A binder for this site on the bacterial DUF4123 domain-containing protein had to solve a mixed chemical problem. Leucine, methionine and phenylalanine side chains offered greasy surface to bury, but among them lay charged side chains and exposed backbone groups. Covering a polar group strips away its water, which is costly unless the binder supplies a partner in the right place.

The target sequence: MLFPMPLERMLDAQGRPYFLWDNDLTLEQFLERLRDPDPVVRGYCTAKLLRQARPDDALQFVTFAEIDALWPFIDRHLGREREFWTWLLARWRSLRRVAG

The starting design, a nanobody of 125 residues: DVQLVESGGGLVQPGGSLRLSCAASGRTISGYSMGWFRQAPGKEREFVVAINVFGRTWDAVSLEGRFTISRDNAKNTVYLQINSLRPEDTAVYYCASASSSLGFLDFSEDDFDYWGQGTLVTVSS

In silico complex, binder last:
């Protein structure tokens, strides 16, 4: 079961998500980037999310299927979080192959 | 008890646009993920779009971005905007609600726990 922060704790007074401390994106602007037609933009934004948000919060914005599909554009930006997300994604892939 | 009531369906011409509404009661939609599905005659019900409590949206890739979900929390209502309508969009459209995070969801029918009775959209051929 996921325990994400409530919306009011997720944002600062200017509407910026806590996990985007190093830029000026509002939640709305971040959501637009997650849907950008360019996978380089989506991958960079997704990687920042996975690196800088609590995992339970990150999974409110991207699905495992999206992470899997974007993995070539994500993994090089994950830094020290790469091992965790690599392991978690491998477990999800294993469950998906058995189920279907 | 949770009740979802769709409205706004009808007959439209190809290339037209339509906005469907889903009024909810018994559940305050600002705390839940909401979605739209459709079922064409003789076909399985299929995922169209969803929105979570943070405003993140997902749409079926096969629909080429023609379908947009939005919500109005003050009216406890979600909307489906359908643009560039085609005859193959003819279907019964269903509103659905889920209490779980969409991060674990694959947008199957089983991910949603409450459903409306549907509204028919017919696109003339």
């Amino acid at each position: 079961m996921l325990f994400p922060m409530p919306l009011e704790r997720m944002l600062d007074a200017q509407g910026r998500p806590y996990f985007l401390w190093d830029n000026d994106l509002t939640l709305e602007q971040f959501l637009e980037r997650l849907r950008d037609p360019d996978p380089v933009v989506r991958g960079y934004c997704t990687a920042k999310l996975l690196r800088q948000a609590r995992p339970d919060d990150a999974l409110q914005f991207v699905t495992f299927a999206e992470i899997d599909a974007l993995w070539p554009f994500i993994d090089r930006h994950l830094g020290r979080e790469r091992e965790f997300w690599t392991w978690l994604l491998a477990r999800w892939r294993s469950l998906r192959r058995v189920a279907g | 008890d949770v009740q979802l009531v769709e409205s706004g369906g009808g007959l439209v011409q190809p290339g037209g646009s339509l906005r469907l509404s889903c009024a909810a009661s018994g559940r305050t939609i600002s705390g839940y993920s909401m979605g739209w599905f459709r079922q064409a005659p003789g076909k399985e019900r299929e995922f169209v779009v969803a929105i979570n409590v943070f405003g993140r949206t997902w749409d079926a890739v096969s629909l080429e971005g023609r379908f947009t979900i939005s919500r109005d929390n003050a009216k406890n209502t979600v909307y489906l905007q359908i643009n560039s309508l085609r005859p193959e969009d003819t279907a019964v459209y269903y509103c659905a609600s889920a209490s779980s995070s969409l991060g674990f969801l694959d947008f199957s029918e089983d991910d949603f726990d409450y459903w409306g009775q549907g509204t028919l959209v017919t696109v003339s051929s």

Residues are numbered sequentially along each chain, not by an antibody scheme. All structures here were modelled, and each effect was computed by comparing how well the predicted interfaces scored, with nothing measured.

The nanobody met the target through its CDR2 and CDR3 loops. Each variant was made from the working design, the best one so far, and compared with it.

## Variant 1: positions 52 and 101

The edits were N to E at position 52, in CDR2, and S to Y at position 101, in CDR3. Both old residues hydrogen-bonded to the target's Q60, the asparagine to its backbone.

Together they were predicted to impair binding severely and were dropped. No reliable pose emerged. Glutamate lacks asparagine's hydrogen-bond donor, and tyrosine is much bulkier than serine, so either could have upset the fit around Q60.

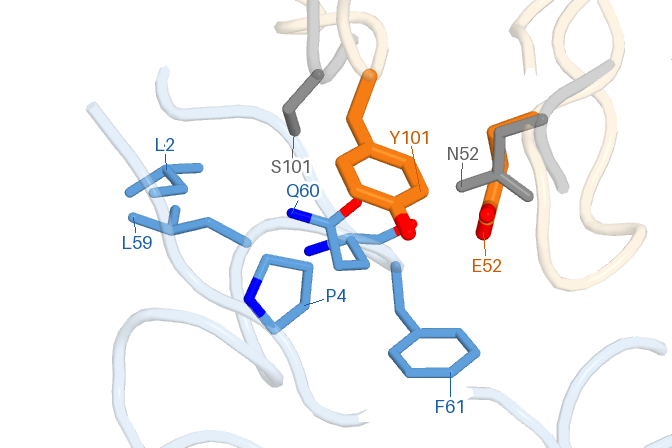
N to E at position 52 and S to Y at position 101, laid onto the earlier pose, with old side chains gray, new ones orange and target residues, including L59, Q60 and F61, blue. Throughout, dashed lines are the polar contacts of just the one model drawn; the discussion ignores those that don't recur across predictions.

## Variant 2: position 58

The edit was W to V at position 58, in CDR2. The tryptophan rested against the target's T63 and hydrogen-bonded to its E66.

This was predicted to be highly damaging, and the tryptophan stayed. The variant could not be placed on the target with confidence. Valine is short and has no polar group, so it probably could replace neither the ring's broad face nor its NH.

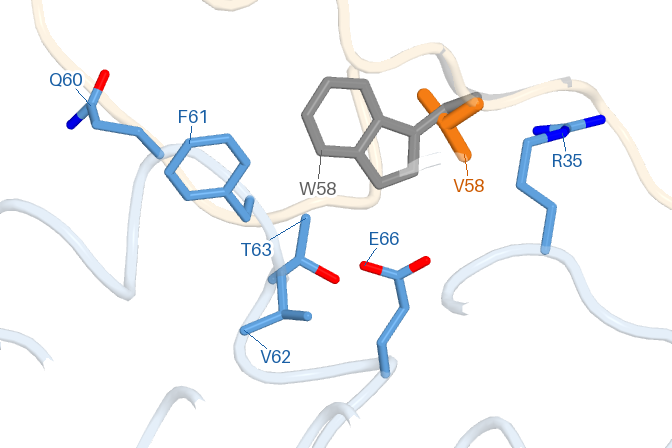
W to V at position 58, laid onto the earlier pose beside the target's T63 and E66.

## Variant 3: position 58

Next came W to Y at position 58, the residue contacting the target's T63 and E66.

Binding was again predicted to be greatly impaired, and the edit was discarded. The model settled on no dependable arrangement. Tyrosine is aromatic and can donate a hydrogen bond, but its ring is smaller and its donor sits elsewhere, which suggests that geometry mattered as much as chemical class.

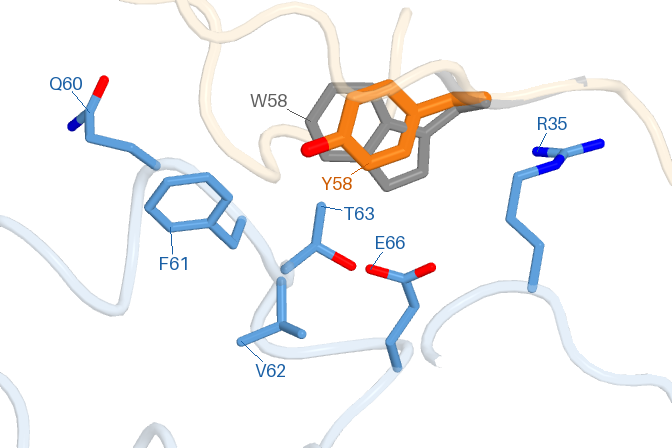
W to Y at position 58, overlaid on the earlier pose with the target's T63 and E66.

## Variant 4: position 58

With W to L at position 58, an aliphatic side chain replaced the indole that lay on the target's T63 and bonded to its E66.

The predicted damage was large, leaving the working design unchanged. The pose was again uncertain. Leucine reaches farther than valine, but greasy bulk was apparently no substitute for a flat ring carrying a donor.

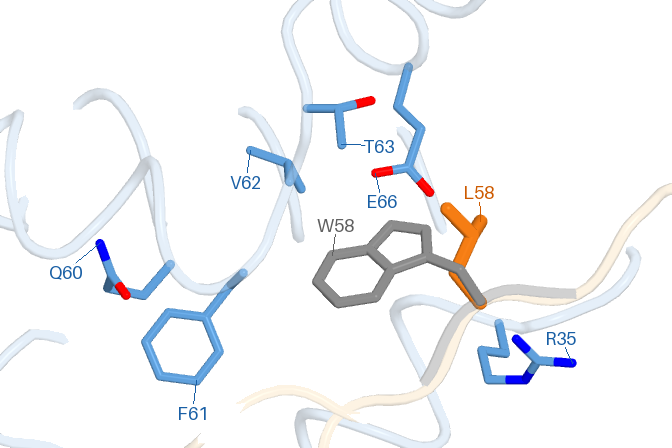
W to L at position 58, placed in the earlier pose near the target's T63 and E66.

## Variant 5: position 57

The edit was T to W at position 57, in CDR2. The threonine contacted the target's R35 through a hydrogen bond from its own backbone.

This was predicted to be advantageous, and the variant became the working design. The backbone bond survived, and the new ring packed against R35. Arginine has a long aliphatic stem and a flat cationic tip, both good partners for an indole, so the added contact plausibly explains the gain.

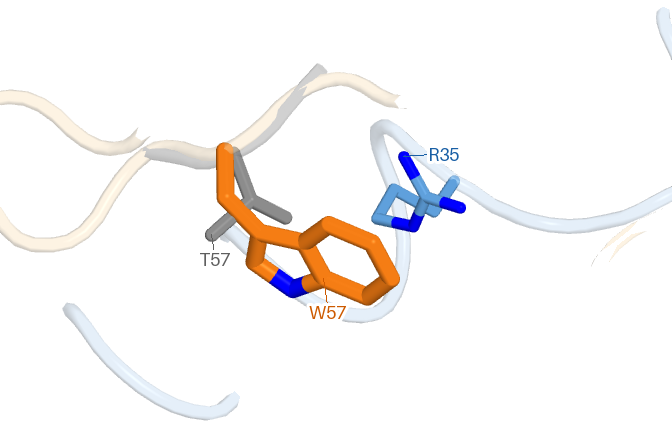
T to W at position 57, with the target's R35.

## Variant 6: positions 54 and 56

Two CDR2 edits came together: F to Y at position 54 and R to N at position 56. The phenylalanine nestled among the target's L7, M10, Q60 and F61. The arginine lay along the target's L31, L34 and F61, hydrogen-bonded to the F61 backbone and formed a salt bridge with E66, despite the nearby positive charge of R35.

The pair was predicted to be very damaging and was set aside. No trustworthy pose was found. Losing arginine's reach and charge was chemically the larger change, though this variant could not separate the edits.

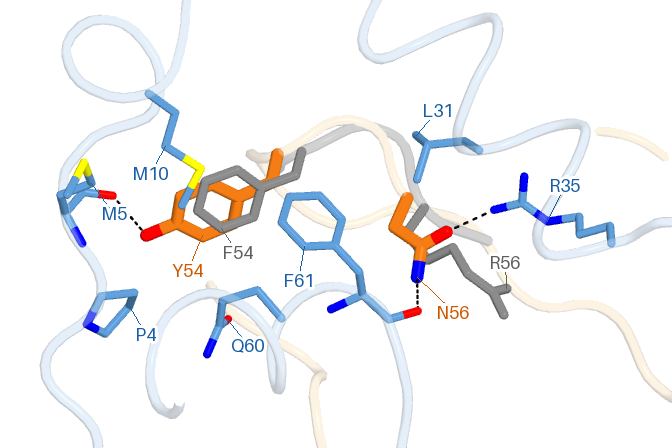
F to Y at position 54 and R to N at position 56, with the target's M10, L31, R35 and F61.

## Variant 7: position 99

The edit was S to R at position 99, a CDR3 residue with no consistent contact with the target.

It was predicted to impair binding sharply, so the serine remained. The arginine found no steady partner either, while the binder's W58 gained packing against the target's E66. These contacts do not explain the loss.

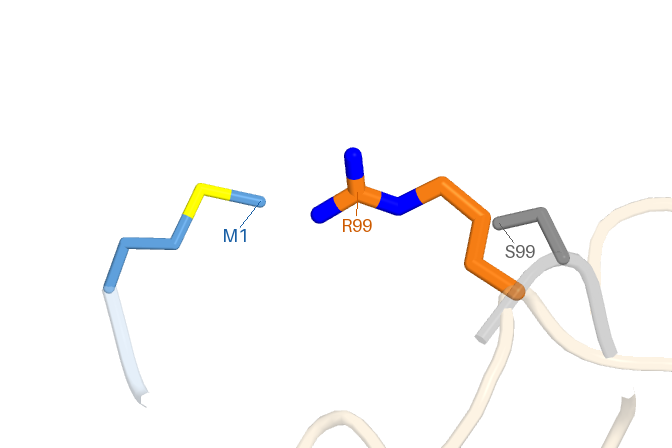
S to R at position 99, with the target's M1.

## Variant 8: positions 54 and 105

This variant combined F to Y at position 54 with L to D at position 105, in CDR3. The phenylalanine packed against the target's L7, M10, Q60 and F61, whereas the leucine only grazed its F64.

The combination was predicted to improve binding, and both edits were carried forward. The binder's Y54 kept the ring's packing and added a hydrogen bond to the backbone of the target's M5. The new aspartate just brushed the target's T63 and W92. A hydroxyl satisfying exposed backbone is an appealing explanation, but removing a poorly buried leucine may also have helped. Since tyrosine could be accommodated here, suspicion for variant 6 fell more heavily on the asparagine.

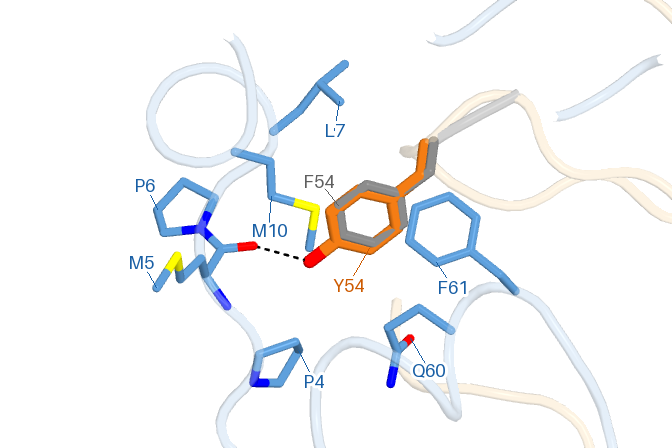
F to Y at position 54, with the target's M5, L7, M10, Q60 and F61.

## Variant 9: position 58

The edit was W to K at position 58, where the indole contacted the target's T63 and the acidic E66.

A steep loss of binding was predicted, and the tryptophan was retained. The complex had no well-defined pose. Lysine could in principle pair with glutamate, but it is flexible and offers no flat face. Taken with valine, tyrosine and leucine, it suggested a need for both the shape of the indole and the placement of its donor.

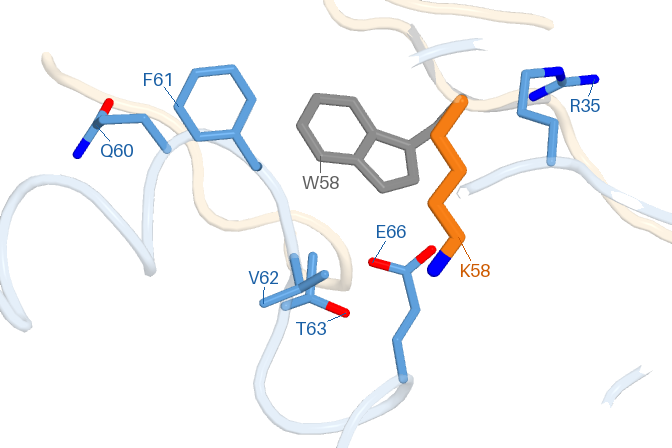
W to K at position 58, superimposed on the earlier pose by the target's T63 and E66.

## Variant 10: position 56

The edit was R to H at position 56. The arginine spanned the target's L31, L34 and F61 and made polar contacts with the F61 backbone and E66.

On its own, this edit was predicted to be severely damaging, and it was not kept. The model gave no convincing placement. Histidine is shorter and mostly neutral, so it probably could not both cover the leucines and pair with the glutamate.

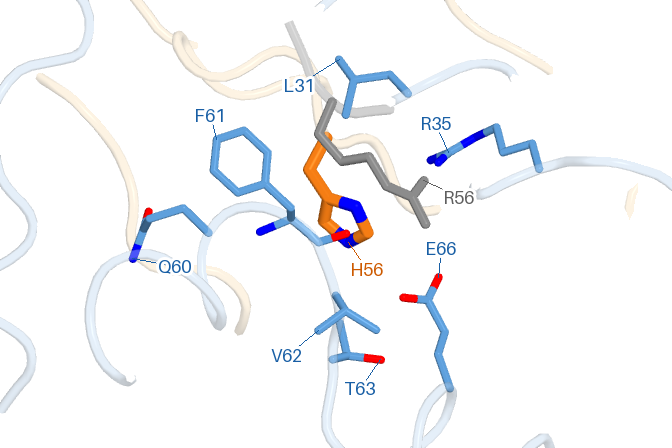
R to H at position 56, with the target's L31, R35, F61 and E66.

## Variant 11: position 54

With Y to D at position 54, a small acid replaced the ring that packed on the target's L7, M10, Q60 and F61 and bonded to its M5 backbone.

Predicted binding was heavily impaired, so the tyrosine stayed. No credible pose remained. Aspartate would leave the hydrophobic patch unfilled and bring a charge against it, a likely double penalty.

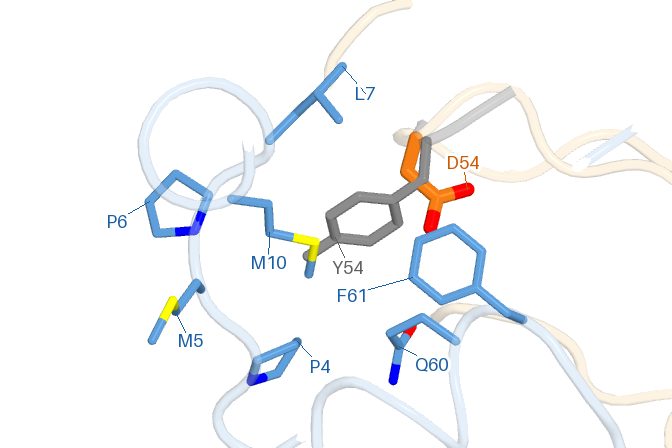
Y to D at position 54, set in the earlier pose among the target's M5, L7, M10 and F61.

## Variant 12: positions 59 and 105

The edits were D to F at position 59, in CDR2, and D to Y at position 105. The first aspartate formed a salt bridge with the target's R35, and the second lightly touched its T63 and W92.

The variant was predicted to be strongly damaging and was abandoned. The binder shifted on the target. Its F59 merely skimmed the target's V98 and A99, while its Y105 packed on F64 and W92 and bonded to the F64 backbone. The binder's Y54 and F104 picked up the target's L27 and T63, respectively, but Y54 lost its bond to M5, and the binder's R56 left L31 and L34. The new contacts seemingly did not repay the lost ones, although either edit could have driven the shift.

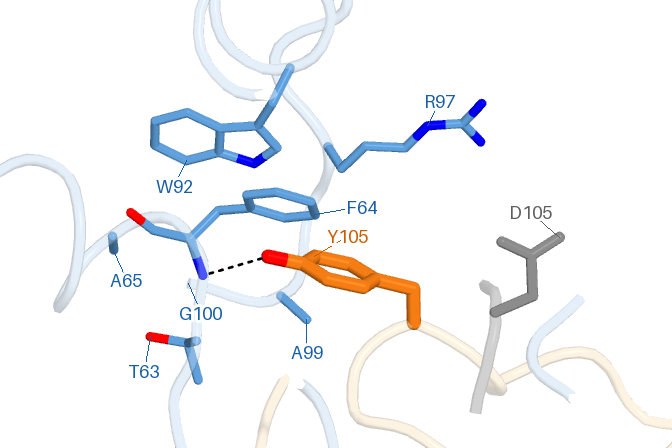
D to Y at position 105, with the old binder laid onto the new pose near the target's T63, F64 and W92.

## Variant 13: positions 28 and 103

Here T to S at position 28, in CDR1, accompanied G to L at position 103, in CDR3. The threonine had no regular target contact, and the glycine's backbone hydrogen-bonded to the target's Q60.

These edits were predicted to be advantageous, and both entered the working design. The serine made no steady contact either. The leucine packed against the target's L2 and L59 in place of the backbone bond, and the binder's D105 settled against the target's W92. Burying leucine against leucines is the likelier source of the gain, though it was not tested alone.

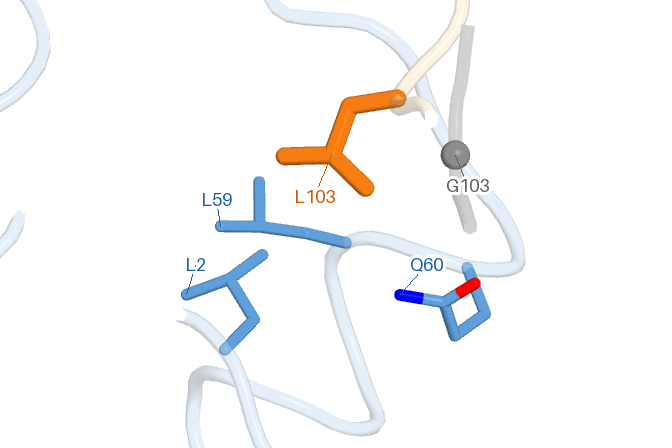
G to L at position 103, with the target's L2, L59 and Q60.

## Variant 14: position 52

The edit was N to A at position 52, removing the amide that bonded to the backbone of the target's Q60.

The effect was predicted to be very damaging, and the asparagine was kept. Alanine scarcely reached Q60. The binder's D105 also lost its packing and a hydrogen bond with the target's W92, and its R56 moved away from the target's R35, while its W58 gained packing on E66. Such scattered changes suggest that the asparagine helped to seat both loops.

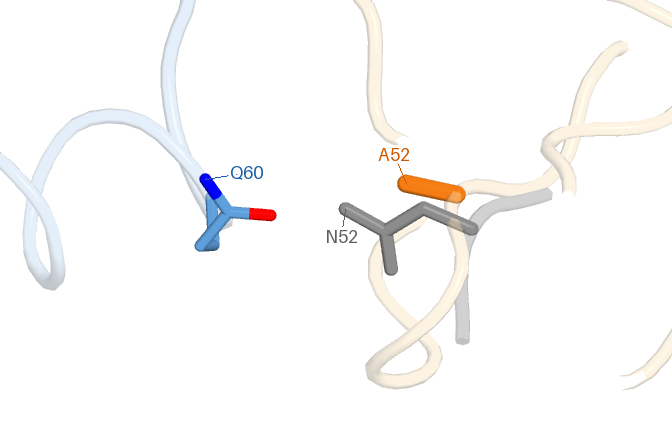
N to A at position 52, with the target's Q60.

## Variant 15: positions 54 and 56

The edits were Y to F at position 54 and R to K at position 56. The tyrosine covered the patch around the target's L7 and M10 and bonded to its M5 backbone. The arginine linked the target's L31, L34, F61 and E66.

Together they were predicted to impair binding profoundly, and neither was adopted. The pose could not be established. Phenylalanine had supported a pose in earlier designs, making lysine the likelier cause. It keeps the charge but lacks the flat guanidinium group, which can donate hydrogen bonds in several directions.

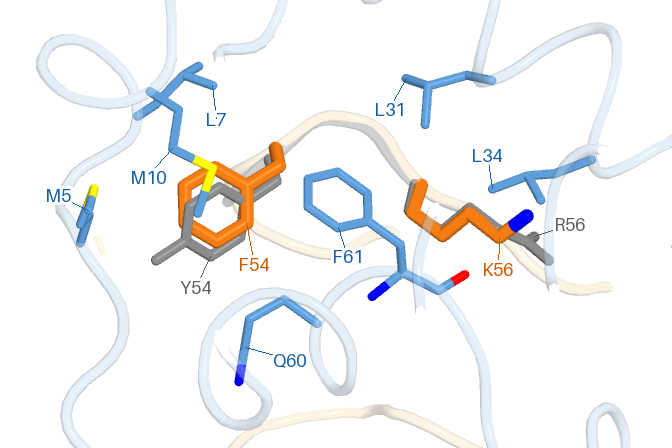
Y to F at position 54 and R to K at position 56, laid onto the earlier pose with the target's M5, L31, L34 and F61.

## Variant 16: positions 57 and 59

This variant paired W to S at position 57 with D to A at position 59. Both old residues engaged the target's R35, the tryptophan by packing and a backbone hydrogen bond, the aspartate by a salt bridge.

The pair was predicted to be damaging, and the working design stood. Serine made only glancing contact with R35, and alanine had no steady partner. The binder's R56 no longer sat close to R35, but any relief of repulsion apparently fell short of the lost attractions.

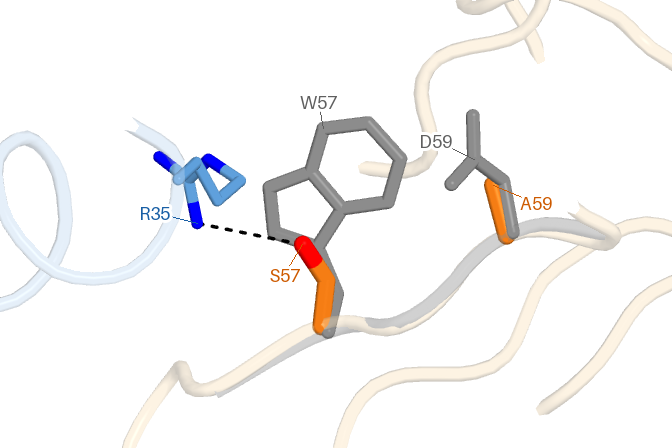
W to S at position 57 and D to A at position 59, with the target's R35.

## Variant 17: positions 54 and 105

The edits were Y to F at position 54 and D to Q at position 105. Besides its ring packing, the tyrosine bonded to the target's M5 backbone, while the aspartate lay against and bonded to the target's W92.

This was predicted to impair binding, and the edits were left out. Phenylalanine preserved the packing but not the bond to M5. Glutamine traded W92 for contact with the target's T63 and a bond to its F64 backbone. As in variant 8, the design with tyrosine and aspartate was favored, without revealing which mattered more.

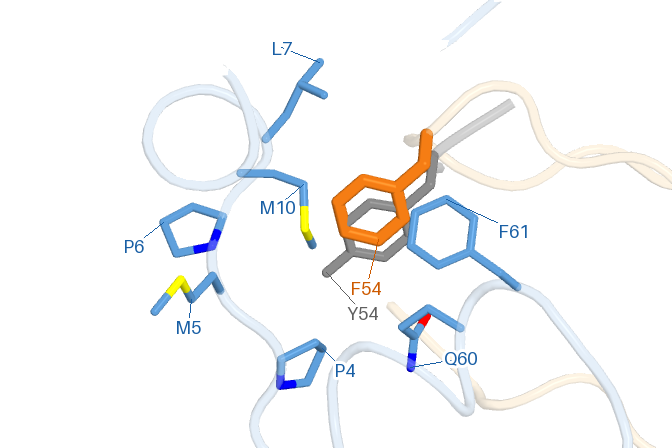
Y to F at position 54, with the target's M5, L7, M10, Q60 and F61.

## What the target wants

The best design overall was variant 13, carrying S28, Y54, W57, L103 and D105. Its interface was modelled with confidence, and it was predicted to bind far better than the start.

Its sequence: DVQLVESGGGLVQPGGSLRLSCAASGRSISGYSMGWFRQAPGKEREFVVAINVYGRWWDAVSLEGRFTISRDNAKNTVYLQINSLRPEDTAVYYCASASSSLLFDDFSEDDFDYWGQGTLVTVSS

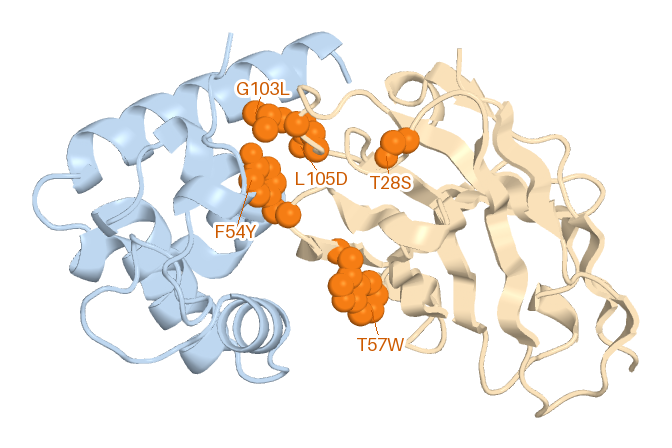
The whole final complex, with the target pale blue, the binder pale orange and the side chains that differ from the start as orange spheres.

The predictions favored a CDR2 core of precisely shaped side chains. Binder position 52 needed a small amide for the target's Q60 backbone. Position 54 needed an aromatic ring against L7, M10 and F61, probably best as tyrosine reaching the M5 backbone. Position 56 needed arginine to join the target's L31 and L34 to its F61 backbone and E66, and position 58 needed tryptophan for T63 and E66.

Around that core, the predictions favored tryptophan at binder position 57 and probably an acid at 59, both facing the target's R35. In CDR3, the preferred design had leucine at 103 against the target's L2 and L59, aspartate at 105 beside W92, and its original phenylalanine at 107 on T63. The evidence for positions 59, 103 and 105 came only from paired edits, and 107 was never varied.

The predictions argued against shrinking position 52, putting an acid at 54, placing arginine at 99, or replacing the residues at 56 and 58, even with close chemical relatives. They favored adding well-matched contacts around the core while keeping its existing ones.